# A minibinder for a Lysinibacillus DUF4304 protein

The target was a DUF4304 domain-containing protein from an unclassified Lysinibacillus, possibly just one domain of it.

Target sequence: MIGSPEINKVIRKILSPVLKDNGFEKVNTRRNWGWKDHCILVLDITAVGKYFSDVTGWSPMSVYVELGIYYDFVLPKDGEIKIGTKGELLPKSHQCQLQRQLFCSLDQSKYTNDFDNPAEKERNDIWWIQPDGSNIEEVISDIKQDFITNGLEWLKKKQI

Starting binder, 63 residues: MKPFSKMTKIEKVALLLIILGILEQAESSAISSGSSSRIIEALRKAINIVEDAIDYVFDNDDN

The predicted pose of the binder on its target:
């Protein structure tokens, strides 16, 4: 059974370079920021965790990916914004005034076919990650592809 | 408040984001309090309309 270090290694290999090439100045594996004139681009990768796994049947290391744009001339959506050691704002995606998810294009039915809840079978906003780590590269590659294809256009259109 | 037509792009975006935030808070409160699905659906539709307006401002930035 694999843990976060194995997944994080693949994120840094496959996804992180693409973020660095596309306007994200602080790329910290699962928490990523790009500071612009009047906004901050955010990309967060979040594991669903044990509780969600116990309730739904998704593996606990499965992930969802959120994009956000935090506009510094509008009040924050939720809670105080973390401040980094250089005085920079470090918003989470759910604190951003605009946010969207990335979406999985993989056929995950072999992992989700026996779920009790049809809504969990049908969803495409979570990537299943196998406990043995066998599909990590496939998952992170699909995240990268949706970021390039759909996420970047959204971020570029909404920057100010 | 000055007329919308005289606002800069930043001012238009700010106003629309404030409206969006209020609608999102209302939707969240309605869901957590178990309000009718009709009200929750109406709030979601309003959110979508405001998001479309934000898209329009960004796409037509010669204002």
């Amino acid at each position: 059974m694999i843990g976060s270090p194995e997944i994080n290694k693949v994120i840094r290999k496959i996804l992180s370079p693409v973020l660095k090439d596309n306007g994200f100045e602080k790329v910290n594996t699962r928490r990523n920021w790009g500071w612009k004139d009047h906004c901050i681009l955010v990309l967060d990768i979040t594991a669903v965790g044990k509780y969600f796994s116990d309730v739904t049947g998704w593996s606990p290391m499965s992930v969802y990916v959120e994009l956000g744009i935090y506009y510094d001339f509008v009040l924050p959506k939720d809670g105080e914004i973390k401040i980094g050691t250089k005085g920079e704002l470090l918003p989470k995606s759910h604190q951003c005034q605009l946010q969207r998810q990335l979406f999985c294009s993989l056929d995950q039915s072999k992992y989700t076919n026996d779920f009790d809840n049809p809504a969990e079978k049908e969803r495409n906003d979570i990537w299943w990650i196998q406990p043995d780590g066998s599909n990590i590269e496939e998952v992170i590659s699909d995240i990268k592809q949706d970021f390039i294809t759909n996420g970047l256009e959204w971020l570029k259109k909404k920057q100010i | 408040m000055k007329p919308f037509s005289k606002m800069t792009k930043i001012e238009k975006v700010a106003l629309l984001l404030i409206i969006l935030g209020i609608l999102e808070q209302a939707e969240s409160s309605a869901i957590s309090s178990g309000s009718s699905s009709r009200i929750i659906e109406a709030l979601r539709k309003a959110i979508n309309i405001v998001e479309d307006a934000i898209d329009y401002v960004f796409d037509n930035d010669d204002n």

The target's site comprised Tyr71, Gln97 and Leu98 on strands, Lys157 and Lys158 on a helix, and loop residues His38, Phe73 through Lys77, Gln159 and Ile160. The binder met it with two helices. Swaps below always refer to the binder, and each step was made on the running best and compared with it. All structures and binding outcomes here came from computation, and none was measured.

## The helix 2 aromatic and the flanks of helix 1

Step 1. The Q25R/F58L form was predicted to grip the target about as tightly as the start, which stayed the running best. On helix 2, binder Phe58 had rested against the target's Tyr71, Lys157, Lys158 and Ile160. The smaller leucine kept only Lys158 and Ile160, apparently enough. Position 25 made no steady contact either way.

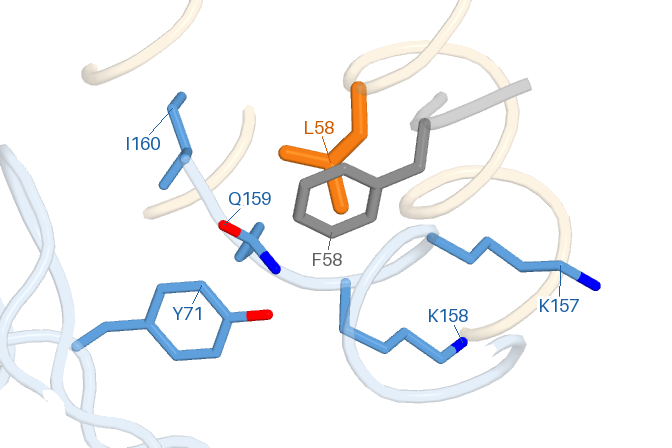
F58L beside target Tyr71, Lys157, Lys158 and Ile160, with the old side chain gray, the new one orange and target residues blue. In every panel, a dashed line is a polar contact in that particular model; the text follows the consensus of the predictions, so the two can differ.

Step 2. I10V/E24K appeared to impair predicted binding and was dropped. On helix 1, Ile10 had touched the target's His38, Phe73 and Ile160, whereas the shorter valine reached only Ile160. Lys24 replaced a salt bridge to target Lys77 with a like charge and merely grazed Gln97. Either loss could have been responsible.

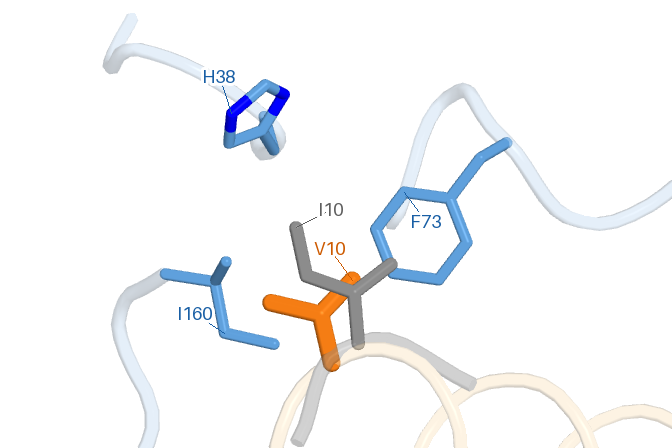
I10V with target His38, Phe73 and Ile160.

Step 3. In silico, E24I/F58Y lowered affinity sharply and was discarded. No reliable pose emerged, so new contacts could not be read. Isoleucine removed the charge that had paired with target Lys77, and tyrosine added a hydroxyl to a ring lying among largely nonpolar surfaces.

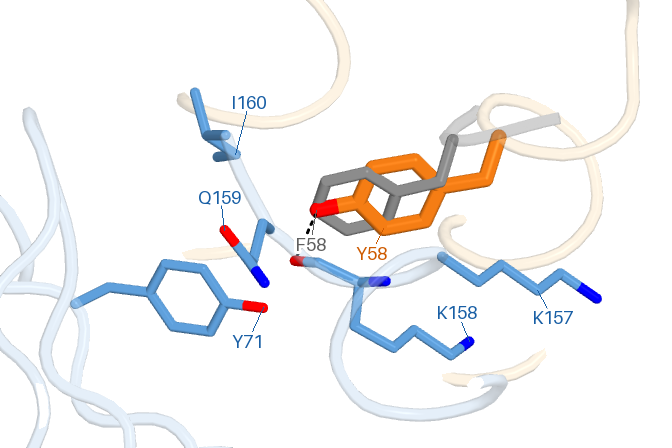
F58Y with target Tyr71, Lys157, Lys158 and Ile160.

Step 4. The V13L/D61I variant was predicted to associate more readily and became the running best. Leu13, on helix 1, lay against target Phe73 as valine had, and its longer side chain may have covered the ring better. Loop position 61 had no steady contact before or after, and neither swap was tested alone. The gain came despite Glu24 losing its bridge to target Lys77.

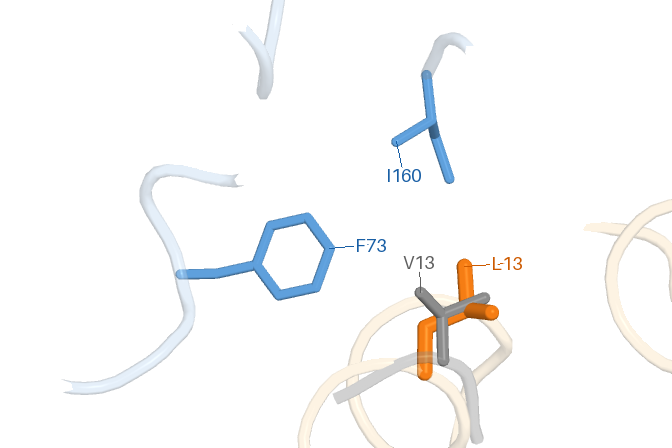
V13L with target Phe73 and Ile160.

Step 5. With V50T/F58L, modelled binding appeared essentially unaffected, and the running best stood. Phe58 had been touching target Tyr71 and Lys158, and leucine retained only Lys158. Position 50, also on helix 2, stayed out of steady contact. Again, position 58 seemed not to require a ring.

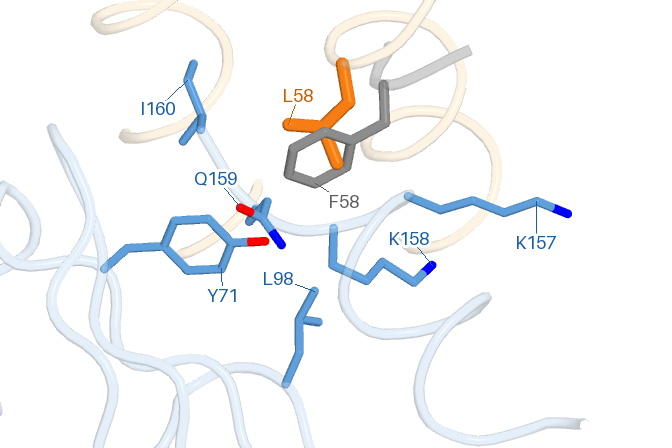
F58L with target Tyr71, Leu98 and Lys158.

Step 6. The A14I/F58Y form was predicted to grip far less tightly and was set aside, lacking a dependable pose. On helix 1, Ala14 had sat against target Phe73, where a branched isoleucine might not fit. Tyr58 had now featured in both steep declines, casting suspicion on its hydroxyl, though it always had a companion swap.

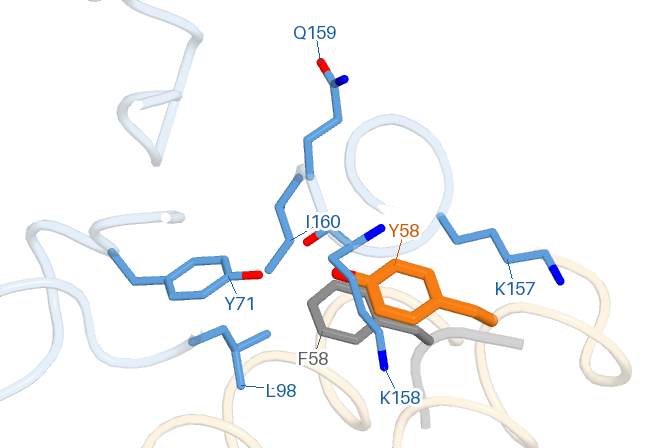
F58Y with target Tyr71, Lys158 and Ile160.

## Helix 1 along the Phe73–Lys77 loop

Step 7. G21M/D62N appeared to improve predicted binding and was carried forward. Gly21 had offered the target no side chain, whereas methionine lay against Lys77, and Glu24 regained its bridge to that lysine. A flexible nonpolar chain suits lysine's hydrocarbon stem, and methionine also favors helices more than glycine does. Loop position 62 made no steady contact, but a contribution could not be excluded.

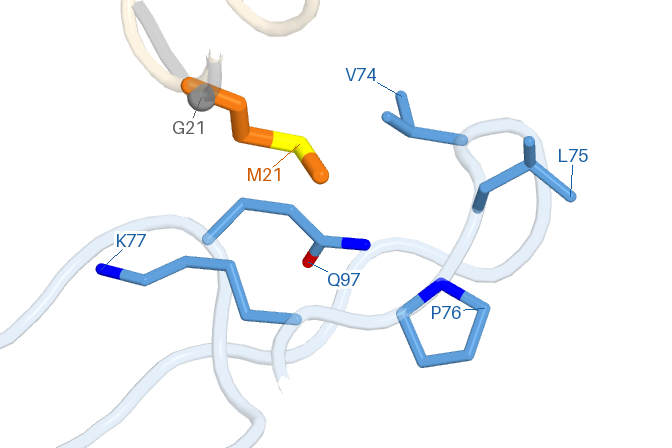
G21M with target Val74, Pro76, Lys77 and Gln97.

Step 8. In silico, L13Y/M21I cut affinity heavily and was not kept. No trustworthy pose remained. Tyrosine may have been too bulky where Leu13 had met target Phe73, or the stiffer, shorter isoleucine may have fitted poorly where Met21 had met Lys77.

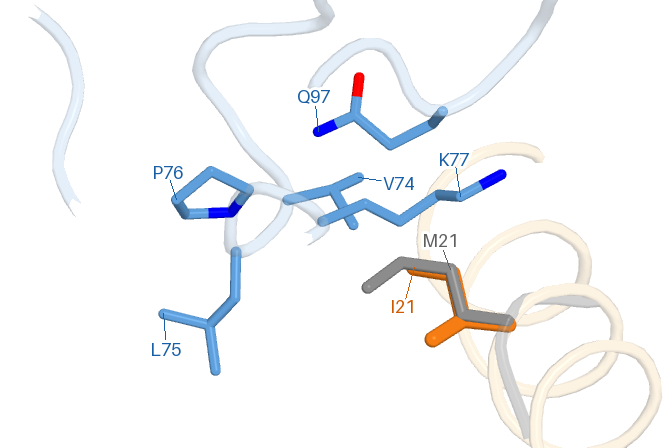
M21I laid onto the earlier design's pose, with target Val74, Pro76 and Lys77.

Step 9. The L17M/D55E variant was predicted to associate less readily and was dropped. Met17, in the middle of helix 1, kept leucine's partners, target Tyr71, Val74 and Leu98. On helix 2, Glu55 bridged to target Lys157 as well as Asp55's partner, Lys158. However, binder Lys9 and Ile10 both lost target Ile160, suggesting that the longer side chains had nudged the binder out of place.

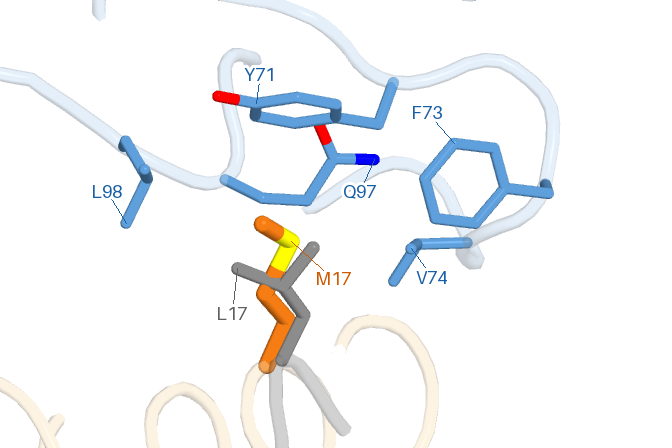
L17M with target Tyr71, Val74 and Leu98.

Step 10. With L17Y/M21L, modelled binding appeared greatly diminished, and the pair was abandoned without a credible pose. A tyrosine ring may have overfilled Leu17's space among target Tyr71, Val74 and Leu98. Leucine at 21 also gave up methionine's reach toward target Lys77.

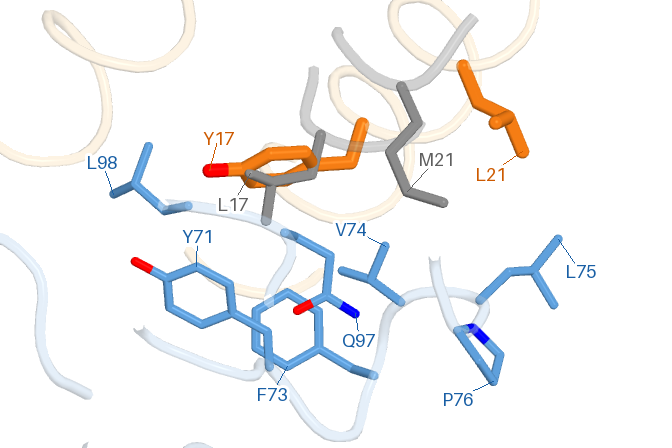
L17Y/M21L with target Tyr71, Val74, Pro76 and Leu98.

Step 11. The I10L/A14S form was predicted to grip less tightly and was not retained. Leu10 still touched target His38, Phe73 and Ile160, Ser14 still touched Phe73, and Met21 picked up Gln97. The contacts did not explain the decline, although altered branching or a hydroxyl against a nonpolar ring might have.

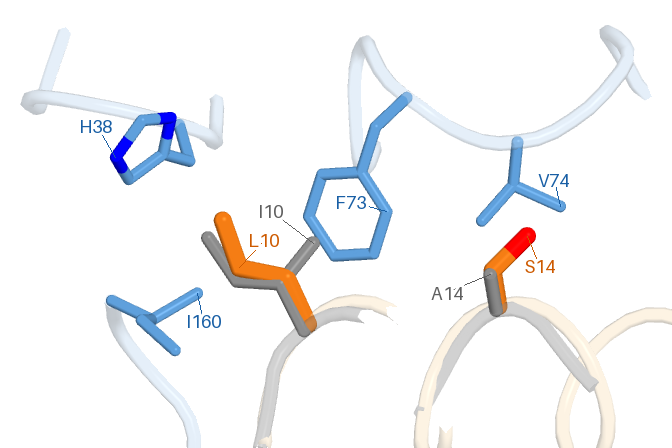
I10L/A14S with target His38, Phe73 and Ile160.

## Helix 2 near Leu98 and Lys158, and the binder's loop

Step 12. N48Q/E51L appeared to strengthen predicted binding and became the running best. Neither position on helix 2 had been in steady contact. Gln48 remained clear, but Leu51 brushed target Leu98, and binder Ile54 settled against that residue too. Replacing a charge with a nonpolar side chain plausibly helped the helix close onto Leu98, though the swaps were not separated.

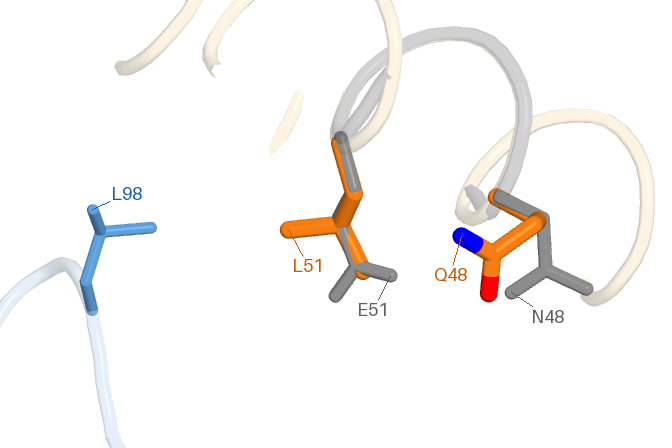
N48Q/E51L with target Leu98.

Step 13. In silico, L51Q/D55H lowered affinity and was discarded. Polar Gln51 lost the light touch on target Leu98, while His55 made a hydrogen bond to target Lys158 in place of aspartate's salt bridge. Either could have cost more than Met21's added contact with target Gln97 returned.

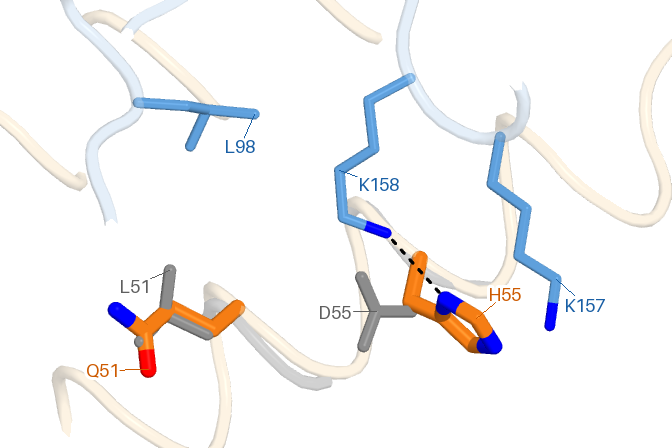
L51Q/D55H with target Leu98, Lys157 and Lys158.

Step 14. The S35A/N60E variant was predicted to associate far less readily and was dropped. Neither loop position 35 nor helix 2 position 60 touched the target steadily, before or after. Yet binder Lys9 and Ile10 lost target Ile160, Ile10 also lost His38, and binder Asn62 gained a hydrogen bond to the backbone of target Lys157. The effect was presumably indirect, through the binder's shape or seating.

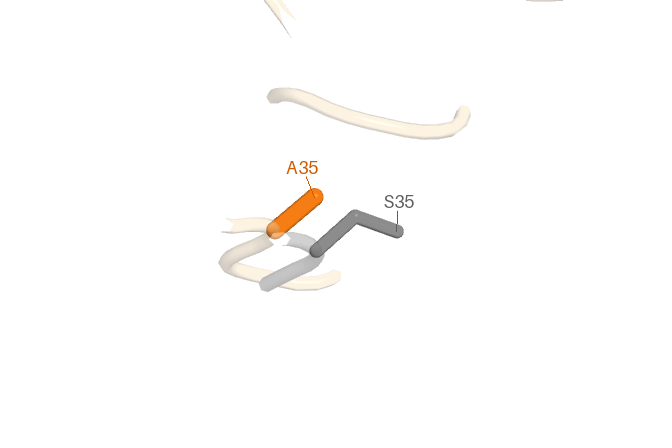
S35A, with no target residue close enough to be drawn.

## The nonpolar center and the Lys77 edge

Step 15. With L13Q/F58H, modelled binding appeared severely diminished, and the pair was discarded with no reliable pose. Leu13 had covered target Phe73, and Phe58 had met Tyr71, Lys158 and Ile160. Both replacements were more polar, probably a poor match for these surfaces.

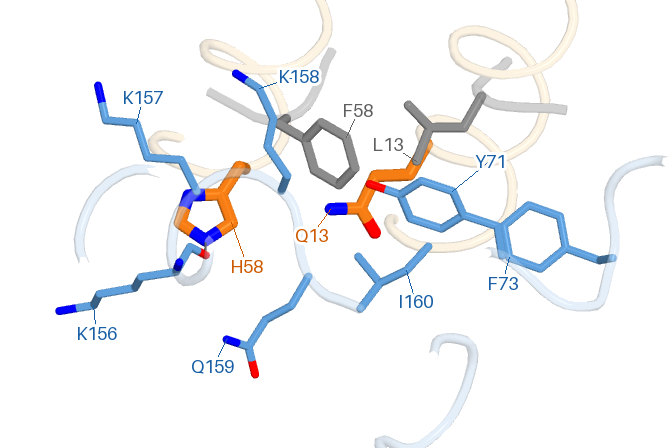
L13Q/F58H with target Tyr71, Phe73, Lys158 and Ile160.

Step 16. The Q25R/I47V form was predicted to grip about as tightly, leaving the running best unchanged. Arg25 skimmed target Lys77, where glutamine had made no steady contact, and position 47 on helix 2 stayed clear. Binder Phe58 exchanged target Ile160 for Lys157 at no evident net cost.

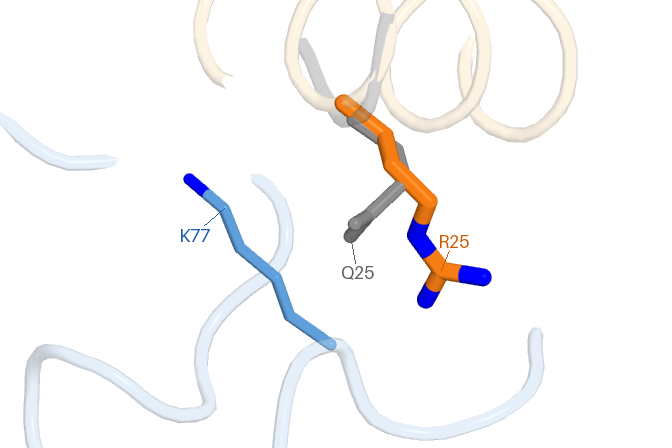
Q25R with target Lys77.

Step 17. L13M/L17V appeared to impair predicted binding greatly and was not kept. Met13 held target Phe73 and added Tyr71, and Phe58 gained Lys157. The shorter Val17 kept target Tyr71 and Val74 but traded Leu98 for Gln97. Underfilling that nonpolar hollow was a plausible cause, although Met13 could have shared the blame.

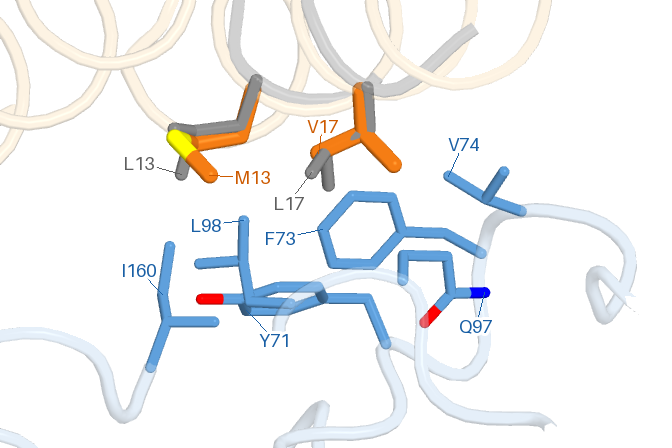
L13M/L17V with target Tyr71, Phe73, Val74, Gln97 and Leu98.

## What the target wants from a binder

The overall best came from step 12 and carried V13L/G21M/N48Q/E51L/D61I/D62N. Its predicted binding was far better than the start's, with a confidently modelled interface.

Final binder: MKPFSKMTKIEKLALLLIILMILEQAESSAISSGSSSRIIEALRKAIQIVLDAIDYVFDNINN

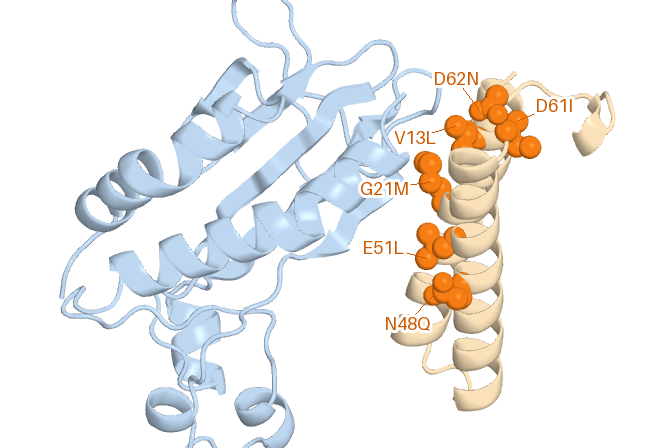
The final complex, with the target pale blue, the binder pale orange and side chains that differ from the start as orange spheres.

Because swaps came in pairs, preferences at single positions remained inferences. On helix 1, the predictions favored a closely fitted nonpolar face: Ile10, Leu13 and a small Ala14 around target Phe73, Lys9 and Ile10 against target Ile160, and Leu17 among target Tyr71, Val74 and Leu98. They also favored a flexible Met21 and an acidic Glu24 at target Lys77, although that salt bridge was not indispensable.

On helix 2, they favored nonpolar Leu51 and Ile54 toward target Leu98, a short acidic Asp55 for target Lys158, and phenylalanine at 58, with leucine tolerated there.

The predictions argued against tyrosine at 13, 17 or 58, polar replacements on the nonpolar face, bulk at 14 and a shorter side chain at 10 or 17. Even positions away from the target needed care, as S35A/N60E showed, and added contacts did not guarantee better predicted binding.